Editing a nanobody against an archaeal CRM domain-containing protein

Target, a CRM domain-containing protein from Archaea (possibly one domain of it): MVEHSLHIQLGKNGVTDNFIETLKLHFKNHGVVRISVLKSATRDKTELKKWCERILSGLGKNYTIKTIGYTVIVKKWRKDVRK

Starting binder, a 126-residue nanobody: QVQLVESGGGLVQAGGSLRLSCAASGRTYNIQIMGWYRQAPGKQRELVAAITSDGSTKYGDFVKGRFTISRGNAKNTVYLQMNSLSVEDTAVYYCAASLLTIDDGISDDDDDYHYWGQGTQVTVSS

Computed backbone of the complex, before any changes:
Amino acid sequence: MVEHSLHIQLGKNGVTDNFIETLKLHFKNHGVVRISVLKSATRDKTELKKWCERILSGLGKNYTIKTIGYTVIVKKWRKDVRK
Amino acid sequence: QVQLVESGGGLVQAGGSLRLSCAASGRTYNIQIMGWYRQAPGKQRELVAAITSDGSTKYGDFVKGRFTISRGNAKNTVYLQMNSLSVEDTAVYYCAASLLTIDDGISDDDDDYHYWGQGTQVTVSS
Repeated sequence: MVEHSLHIQLGKNGVTDNFIETLKLHFKNHGVVRISVLKSATRDKTELKKWCERILSGLGKNYTIKTIGYTVIVKKWRKDVRK
Repeated sequence: QVQLVESGGGLVQAGGSLRLSCAASGRTYNIQIMGWYRQAPGKQRELVAAITSDGSTKYGDFVKGRFTISRGNAKNTVYLQMNSLSVEDTAVYYCAASLLTIDDGISDDDDDYHYWGQGTQVTVSS
């Protein structure tokens, strides 16, 4: 069954440790999280890239990140299922 | 995780050709971009070529036209065909891979690459 994506917002406080911990909790029940980066947070693509790297560092290398404009799409990849 | 292993480096005379290979193993379908960087002694590491999973490519300004990046059948291997080599191409060539895509762009910033091979030496003699 396809999991519904979760949509959250990122405001001017940026990518904090609390934001990363909240993402980890979301990924217990979701495979994809879509983050809308508010204009009040940043309009600078360089800063957006740094925040994406910070998220990836906090979650680990079993995740990937893709942006479309100021929407950050974070995907969790799972190990193969064992019988 | 992902391991990247380069091969195909060596000694070649100026004007010659080499074909570098990079094989990725592990959880390779997470990789968004694969490519090649090079570093000569005393110089900063610079992008040579990169290719996305959908086949889009980017080349460093200096190497465009002489080198061609391509992917193997399984998409876990990339190749760098290097033609018309000169002594200025002497460097260690590194395979690199990225888990991050900013819009549809290929980054030339090496900080955006999350896996690196150990490098293969290319030496061009005159």

The target site pairs a helix face (Lys45, Lys49, Cys52, Glu53, Leu56) with a strand running from Tyr63 to Ile68. The nanobody's CDR3 loop hydrogen-bonds along that strand's backbone, while CDR1 reaches target Trp77. Numbering is sequential along each chain and follows no antibody scheme. Every structure and change in binding here is a computational prediction, unconfirmed by measurement.

Mutant 1. Q: Binder Ile102, in CDR3, rests against target Lys49. What does p.Ile102Asp do? A: It underperforms the starting sequence in silico, so the start remains the working design. No reliable pose emerges. Aspartate might seem to suit lysine, but the useful contact may be with lysine's hydrocarbon stem.

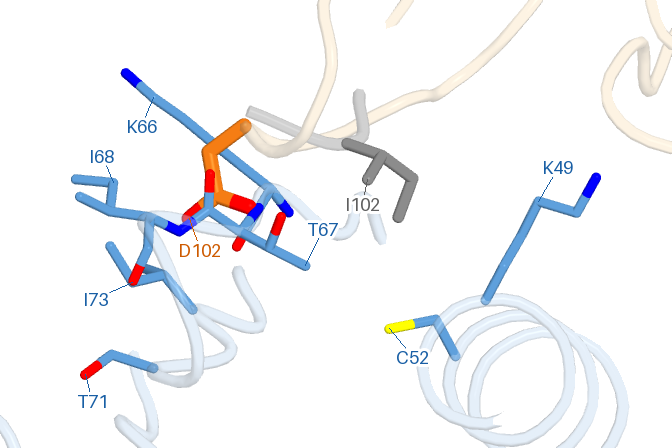
Edit p.Ile102Asp overlaid on the earlier pose near target Lys49 and Cys52, with the old side chain gray, the new orange and target residues blue. These views use one predicted model apiece and draw its polar contacts as dashes; the text counts only contacts that most of the models share.

Mutant 2. Q: Binder Asp103, in CDR3, forms a salt bridge with target Lys45 and hydrogen bonds with Thr67 and Gly69. How does p.Asp103Gln fare? A: It ranks worse and is dropped. Its placement is uncertain, but glutamine is longer and neutral, so the salt bridge is a likely loss.

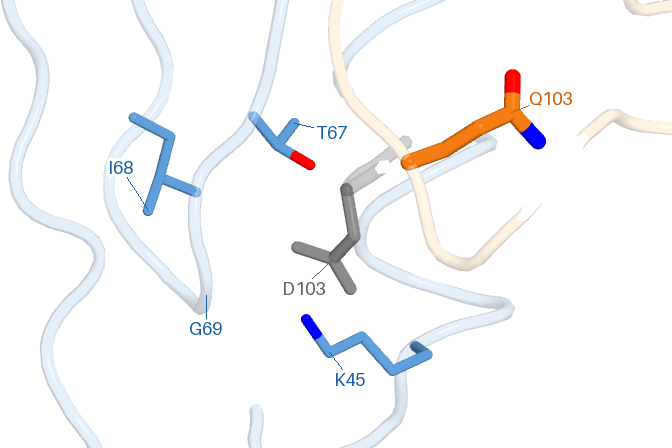
Edit p.Asp103Gln overlaid on the earlier pose near target Lys45, Thr67 and Gly69.

Mutant 3. Q: What about p.Ile102Thr, again at the binder residue touching target Lys49? A: This mutant underperforms in silico and is set aside. It cannot be placed reliably. Threonine keeps isoleucine's branching but is smaller and polar, suggesting that nonpolar bulk matters.

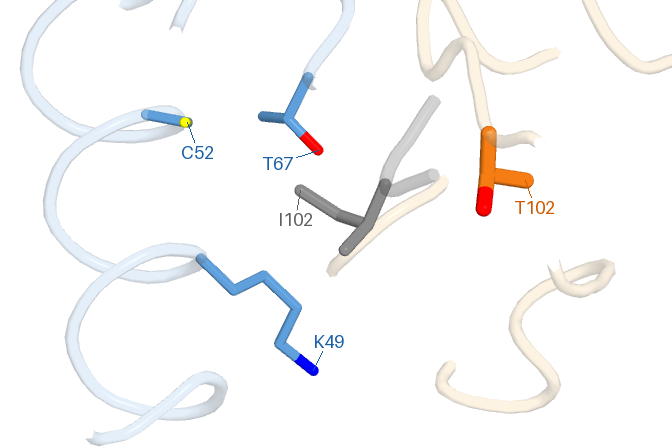
Edit p.Ile102Thr overlaid on the earlier pose near target Lys49, Cys52 and Thr67.

Mutant 4. Q: Binder Leu100, in CDR3, contacts target Cys52, Glu53 and Ile65. What follows from p.Leu100Ile? A: It ranks better and becomes the working design. Ile100 keeps target Cys52 and Glu53 and trades Ile65 for Leu56. Elsewhere, binder Asn30 leaves target Thr64, and binder Asp109 loses its salt bridge to target Lys49. Branching nearer the backbone may fit the helix better and favor a strand-like shape.

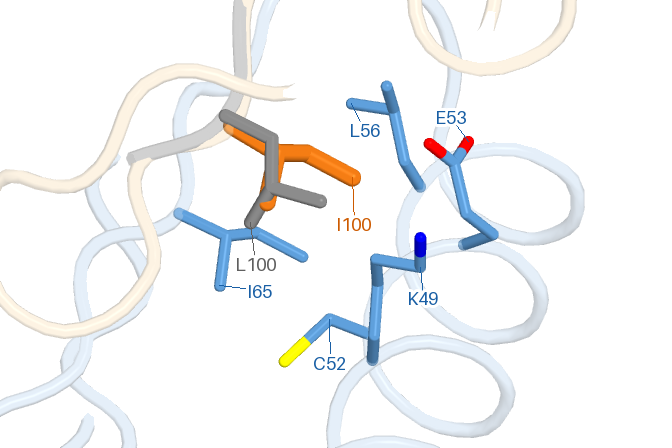
Edit p.Leu100Ile with target Cys52, Glu53, Leu56 and Ile65.

Mutant 5. Q: In CDR1, Gly26 has no steady partner and Arg27 grazes target Asn62 and Arg78 to Asp80. In CDR3, Leu99 contacts target Leu56, Lys61 and Thr64 and pairs backbones with Ile65. What do p.Gly26Pro, p.Arg27Tyr and p.Leu99Thr do together? A: They rank far worse and are discarded. No dependable pose results. Losing leucine's nonpolar contacts is a plausible cause, though no edit is isolated.

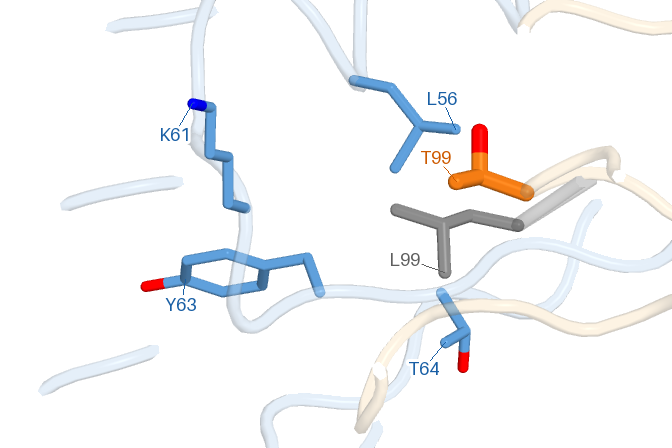
Edit p.Leu99Thr with target Leu56, Lys61 and Thr64.

Mutant 6. Q: Binder Asn30 (CDR1) touches target Trp77, and binder Asp112 (CDR3) forms a salt bridge with target Lys49 near the like-charged Glu53. How do p.Asn30Arg and p.Asp112Phe fare? A: The pair underperforms heavily in silico and is dropped. The pose is unresolved; either the lost acid or the added bulk could be responsible.

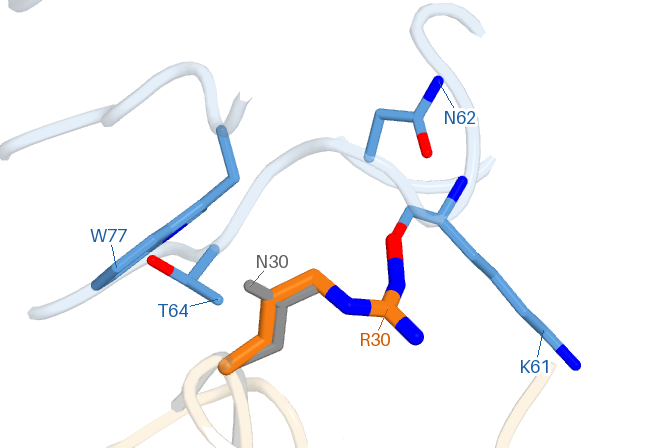
Edit p.Asn30Arg with target Asn62, Thr64 and Trp77.

Mutant 7. Q: Binder Asp103 still engages target Lys45, Thr67 and Gly69. What does p.Asp103Thr do? A: It ranks far worse, and the working design stands. No trustworthy pose appears. With both glutamine and threonine falling short, polarity alone seems a poor substitute for the charge.

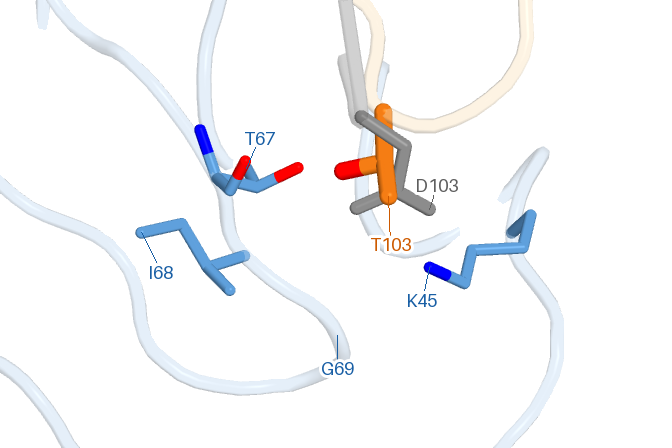
Edit p.Asp103Thr overlaid on the earlier pose near target Lys45, Thr67 and Gly69.

Mutant 8. Q: Binder Gly26 makes no lasting target contact. What comes of p.Gly26Ala? A: It outperforms the working design in silico and is carried forward. Ala26 has no steady partner either, but binder Thr28 gains a hydrogen bond to the backbone of target Arg78. Alanine is less flexible than glycine and may help settle CDR1.

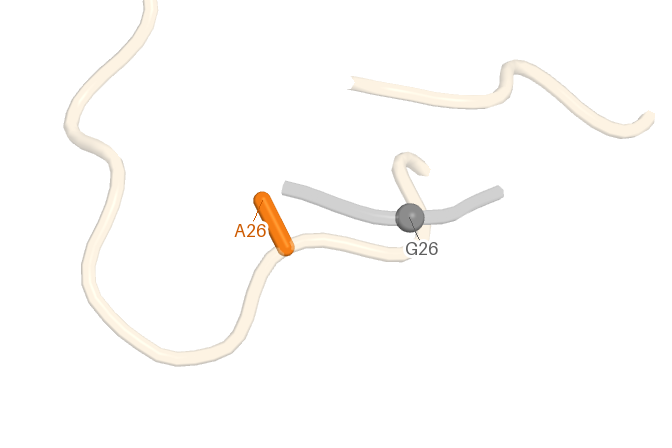
Edit p.Gly26Ala, with no target residue close enough to draw.

Mutant 9. Q: Binder Asn30 touches target Trp77, while His114 in CDR3 hydrogen-bonds to target Glu53 and Lys61 and leans on Leu56. What about p.Asn30Tyr with p.His114Gln? A: The mutant ranks far worse and is rejected. Its placement is unreliable. Tyrosine may crowd the site, or glutamine may fail to replace the histidine ring.

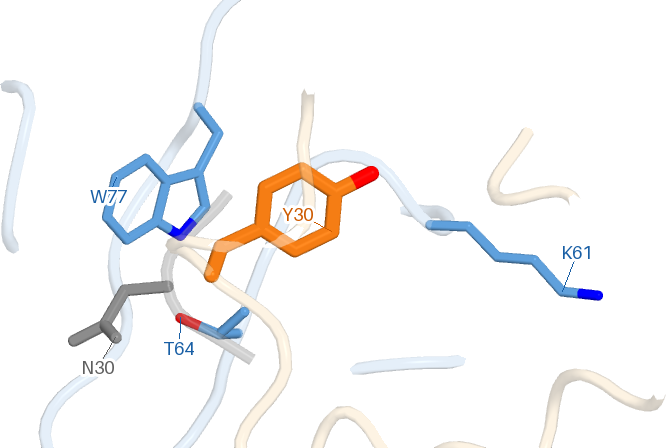
Edit p.Asn30Tyr with target Lys61, Thr64 and Trp77.

Mutant 10. Q: Binder Tyr29, in CDR1, hydrogen-bonds to the target backbone at Lys61 and Asn62 and lies against Asn62 and Trp77. Binder Ile100 and Ile102 contact the target helix. How do p.Tyr29Phe, p.Ile100Leu and p.Ile102Asp fare? A: They underperform by a wide margin in silico, and none is kept. There is no reliable pose. The CDR3 edits are the likelier causes, since Leu100 and Asp102 each rank below isoleucine in single comparisons.

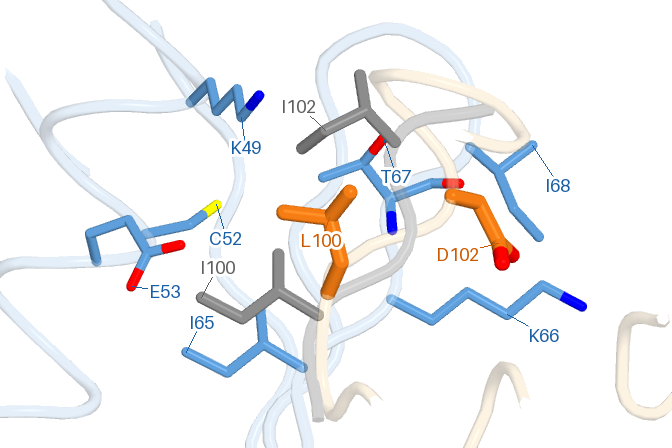
Edits p.Ile100Leu and p.Ile102Asp overlaid on the earlier pose near target Lys49, Cys52 and Glu53.

Mutant 11. Q: With binder Tyr29 still engaging target Lys61, Asn62 and Trp77, what does p.Tyr29Arg do? A: It ranks worse and is dropped. Arg29 finds no steady partner and binder Thr28 loses its hydrogen bond, although binder Ile100 gains contact with target Ile65. An aromatic ring probably suits the surface by Trp77 better than a flexible, charged chain.

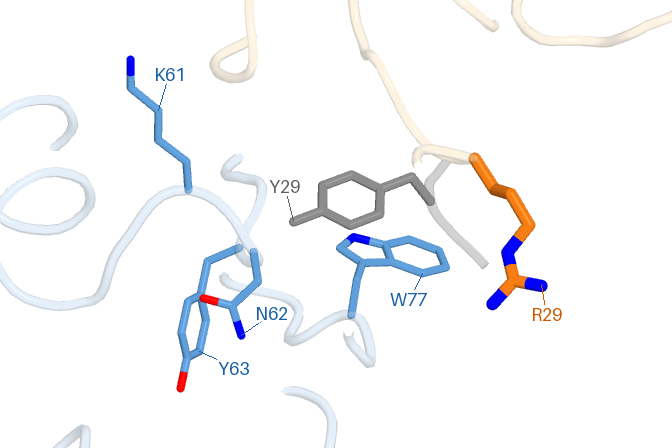
Edit p.Tyr29Arg with target Lys61, Asn62 and Trp77.

Mutant 12. Q: Binder Tyr29 has those same partners, Thr52 in CDR2 has no steady one, and Thr101 in CDR3 pairs backbones with target Ile65 and Thr67. What follows from p.Tyr29Phe, p.Thr52Asn and p.Thr101Ser? A: The trio ranks better and becomes the working design. Phe29 loses the hydrogen bonds but contacts target Asn62, Thr64 and Trp77. Ser101 keeps the pairing, and binder Gln32 meets target Lys66. Tyrosine's hydroxyl appears dispensable, though no single edit can take the credit.

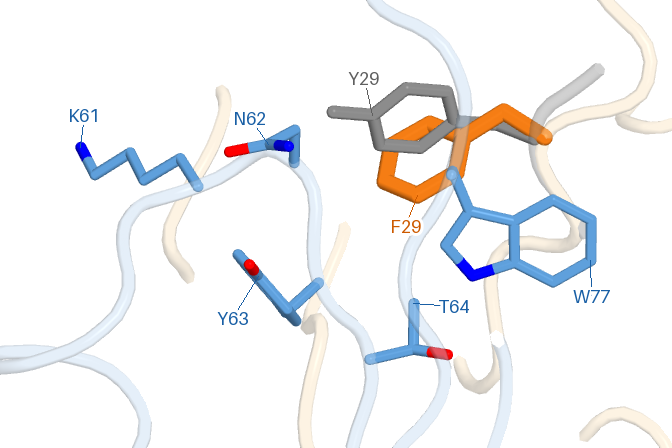
Edit p.Tyr29Phe with target Asn62, Thr64 and Trp77.

Mutant 13. Q: Binder Ser101 pairs with the target strand, and Ser107 in CDR3 just brushes target Lys49. What do p.Ser101Tyr and p.Ser107Gln do? A: They outperform the working design in silico, and both are kept. Their own contacts are unchanged. Binder Ile106 gains a backbone hydrogen bond to target Lys49, and binder Asp103 settles against target Thr67 and Ile68 while losing its backbone pairing with Thr67. Binder Gln32 leaves target Lys66, and binder Tyr115 loses a hydrogen bond to target Lys61. The benefit may come indirectly, from a shift in the loop.

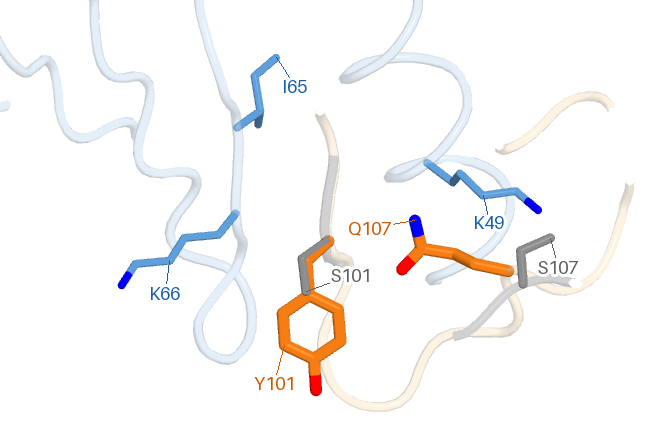
Edits p.Ser101Tyr and p.Ser107Gln with target Lys49, Ile65 and Lys66.

Mutant 14. Q: Binder Asp103 engages target Lys45 and Thr67 to Gly69, while its CDR3 neighbors Asp104 and Gln107 graze target Lys45 and Lys49, respectively. How do p.Asp103Arg, p.Asp104Arg and p.Gln107Thr fare? A: They rank far worse and are discarded. No pose is dependable, but the target's lysines would plausibly repel the arginines.

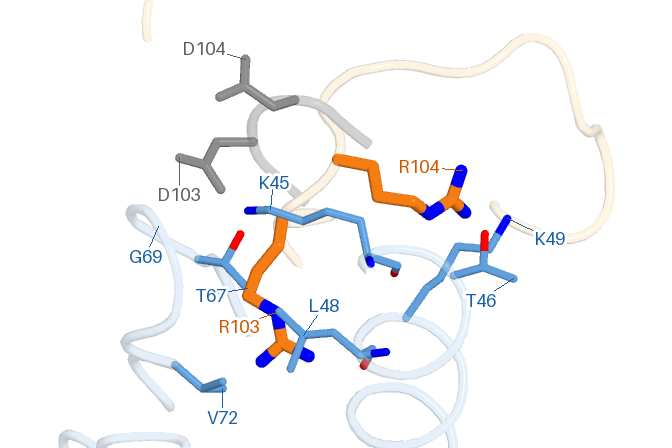
Edits p.Asp103Arg and p.Asp104Arg overlaid on the earlier pose near target Lys45, Lys49 and Thr67.

Mutant 15. Q: Binder Asp112 bridges to target Lys49 near Glu53, and Tyr115 in CDR3 skims target Lys61. What about p.Asp112Glu with p.Tyr115Ile? A: The mutant underperforms greatly in silico and is dropped. Its pose is uncertain. Glutamate keeps the charge but may reach too close to target Glu53, or Tyr115 may support the loop's shape.

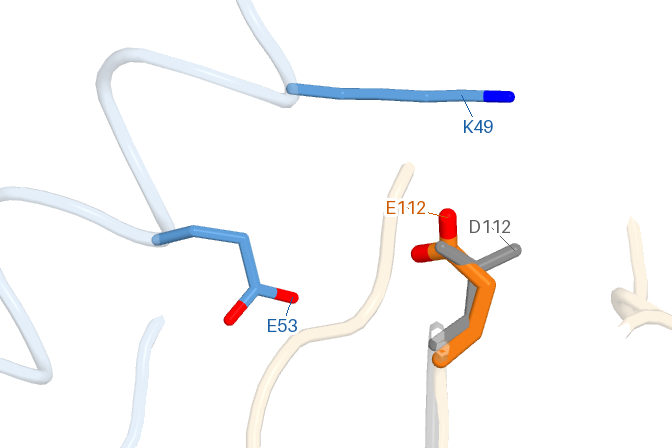
Edit p.Asp112Glu with target Lys49 and Glu53.

Mutant 16. Q: Binder Ile102 now contacts both target Lys49 and Cys52. What does p.Ile102Thr do in this setting? A: It ranks far worse, so isoleucine stays. Thr102 keeps Lys49 but loses Cys52. Binder Ile106 loses its hydrogen bond to target Lys49, while binder Tyr101 gains contact with target Lys66. Nonpolar reach again seems to matter.

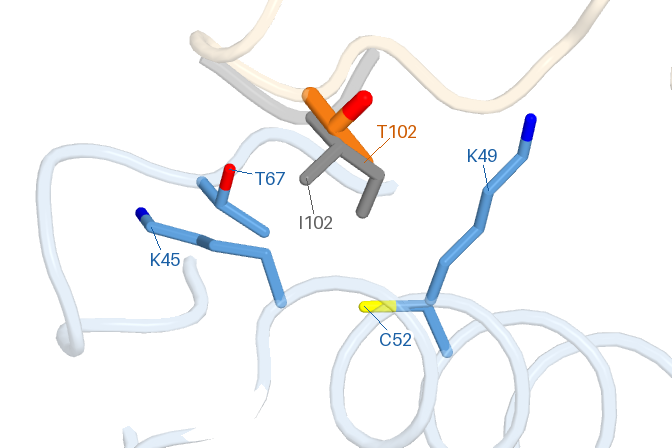
Edit p.Ile102Thr with target Lys45, Lys49, Cys52 and Thr67.

The best design overall is mutant 13, carrying p.Gly26Ala, p.Tyr29Phe, p.Thr52Asn, p.Leu100Ile, p.Thr101Tyr and p.Ser107Gln relative to the start. It ranks far better than the start, and its interface is predicted with confidence.

Final sequence: QVQLVESGGGLVQAGGSLRLSCAASARTFNIQIMGWYRQAPGKQRELVAAINSDGSTKYGDFVKGRFTISRGNAKNTVYLQMNSLSVEDTAVYYCAASLIYIDDGIQDDDDDYHYWGQGTQVTVSS

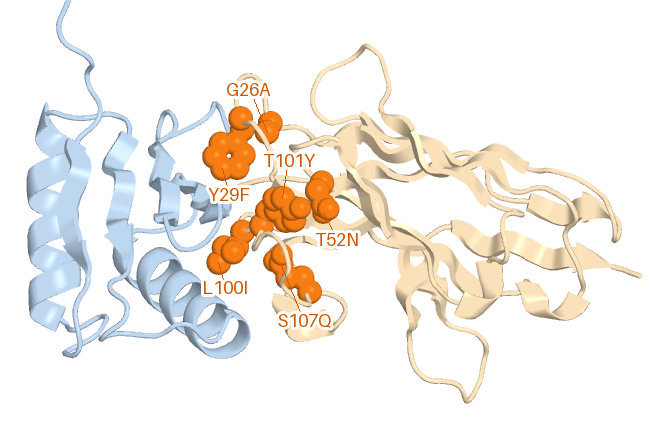
The final complex, with the target pale blue, the binder pale orange and side chains that differ from the start as orange spheres.

Against this target, the predictions favor a CDR3 that pairs with the strand at target Ile65 and Thr67 and presents nonpolar side chains to the helix. That means isoleucine at binder positions 100 and 102, and probably leucine at 99. Position 101 works through its backbone, which stays paired with threonine, serine or tyrosine. Binder Asp103 supplies a short acid for target Lys45. Binder Asp112 and His114, facing target Lys49 and Glu53, also look worth keeping, though the evidence comes only from combined edits.

In CDR1, the predictions favor an aromatic ring at 29 beside target Trp77, and alanine over glycine at 26. They disfavor arginine at binder position 29, small polar or acidic residues at 102, and loss of the negative charge at 103. Less certainly, they also disfavor bulky residues at 30 and positive charge near the target's helix lysines.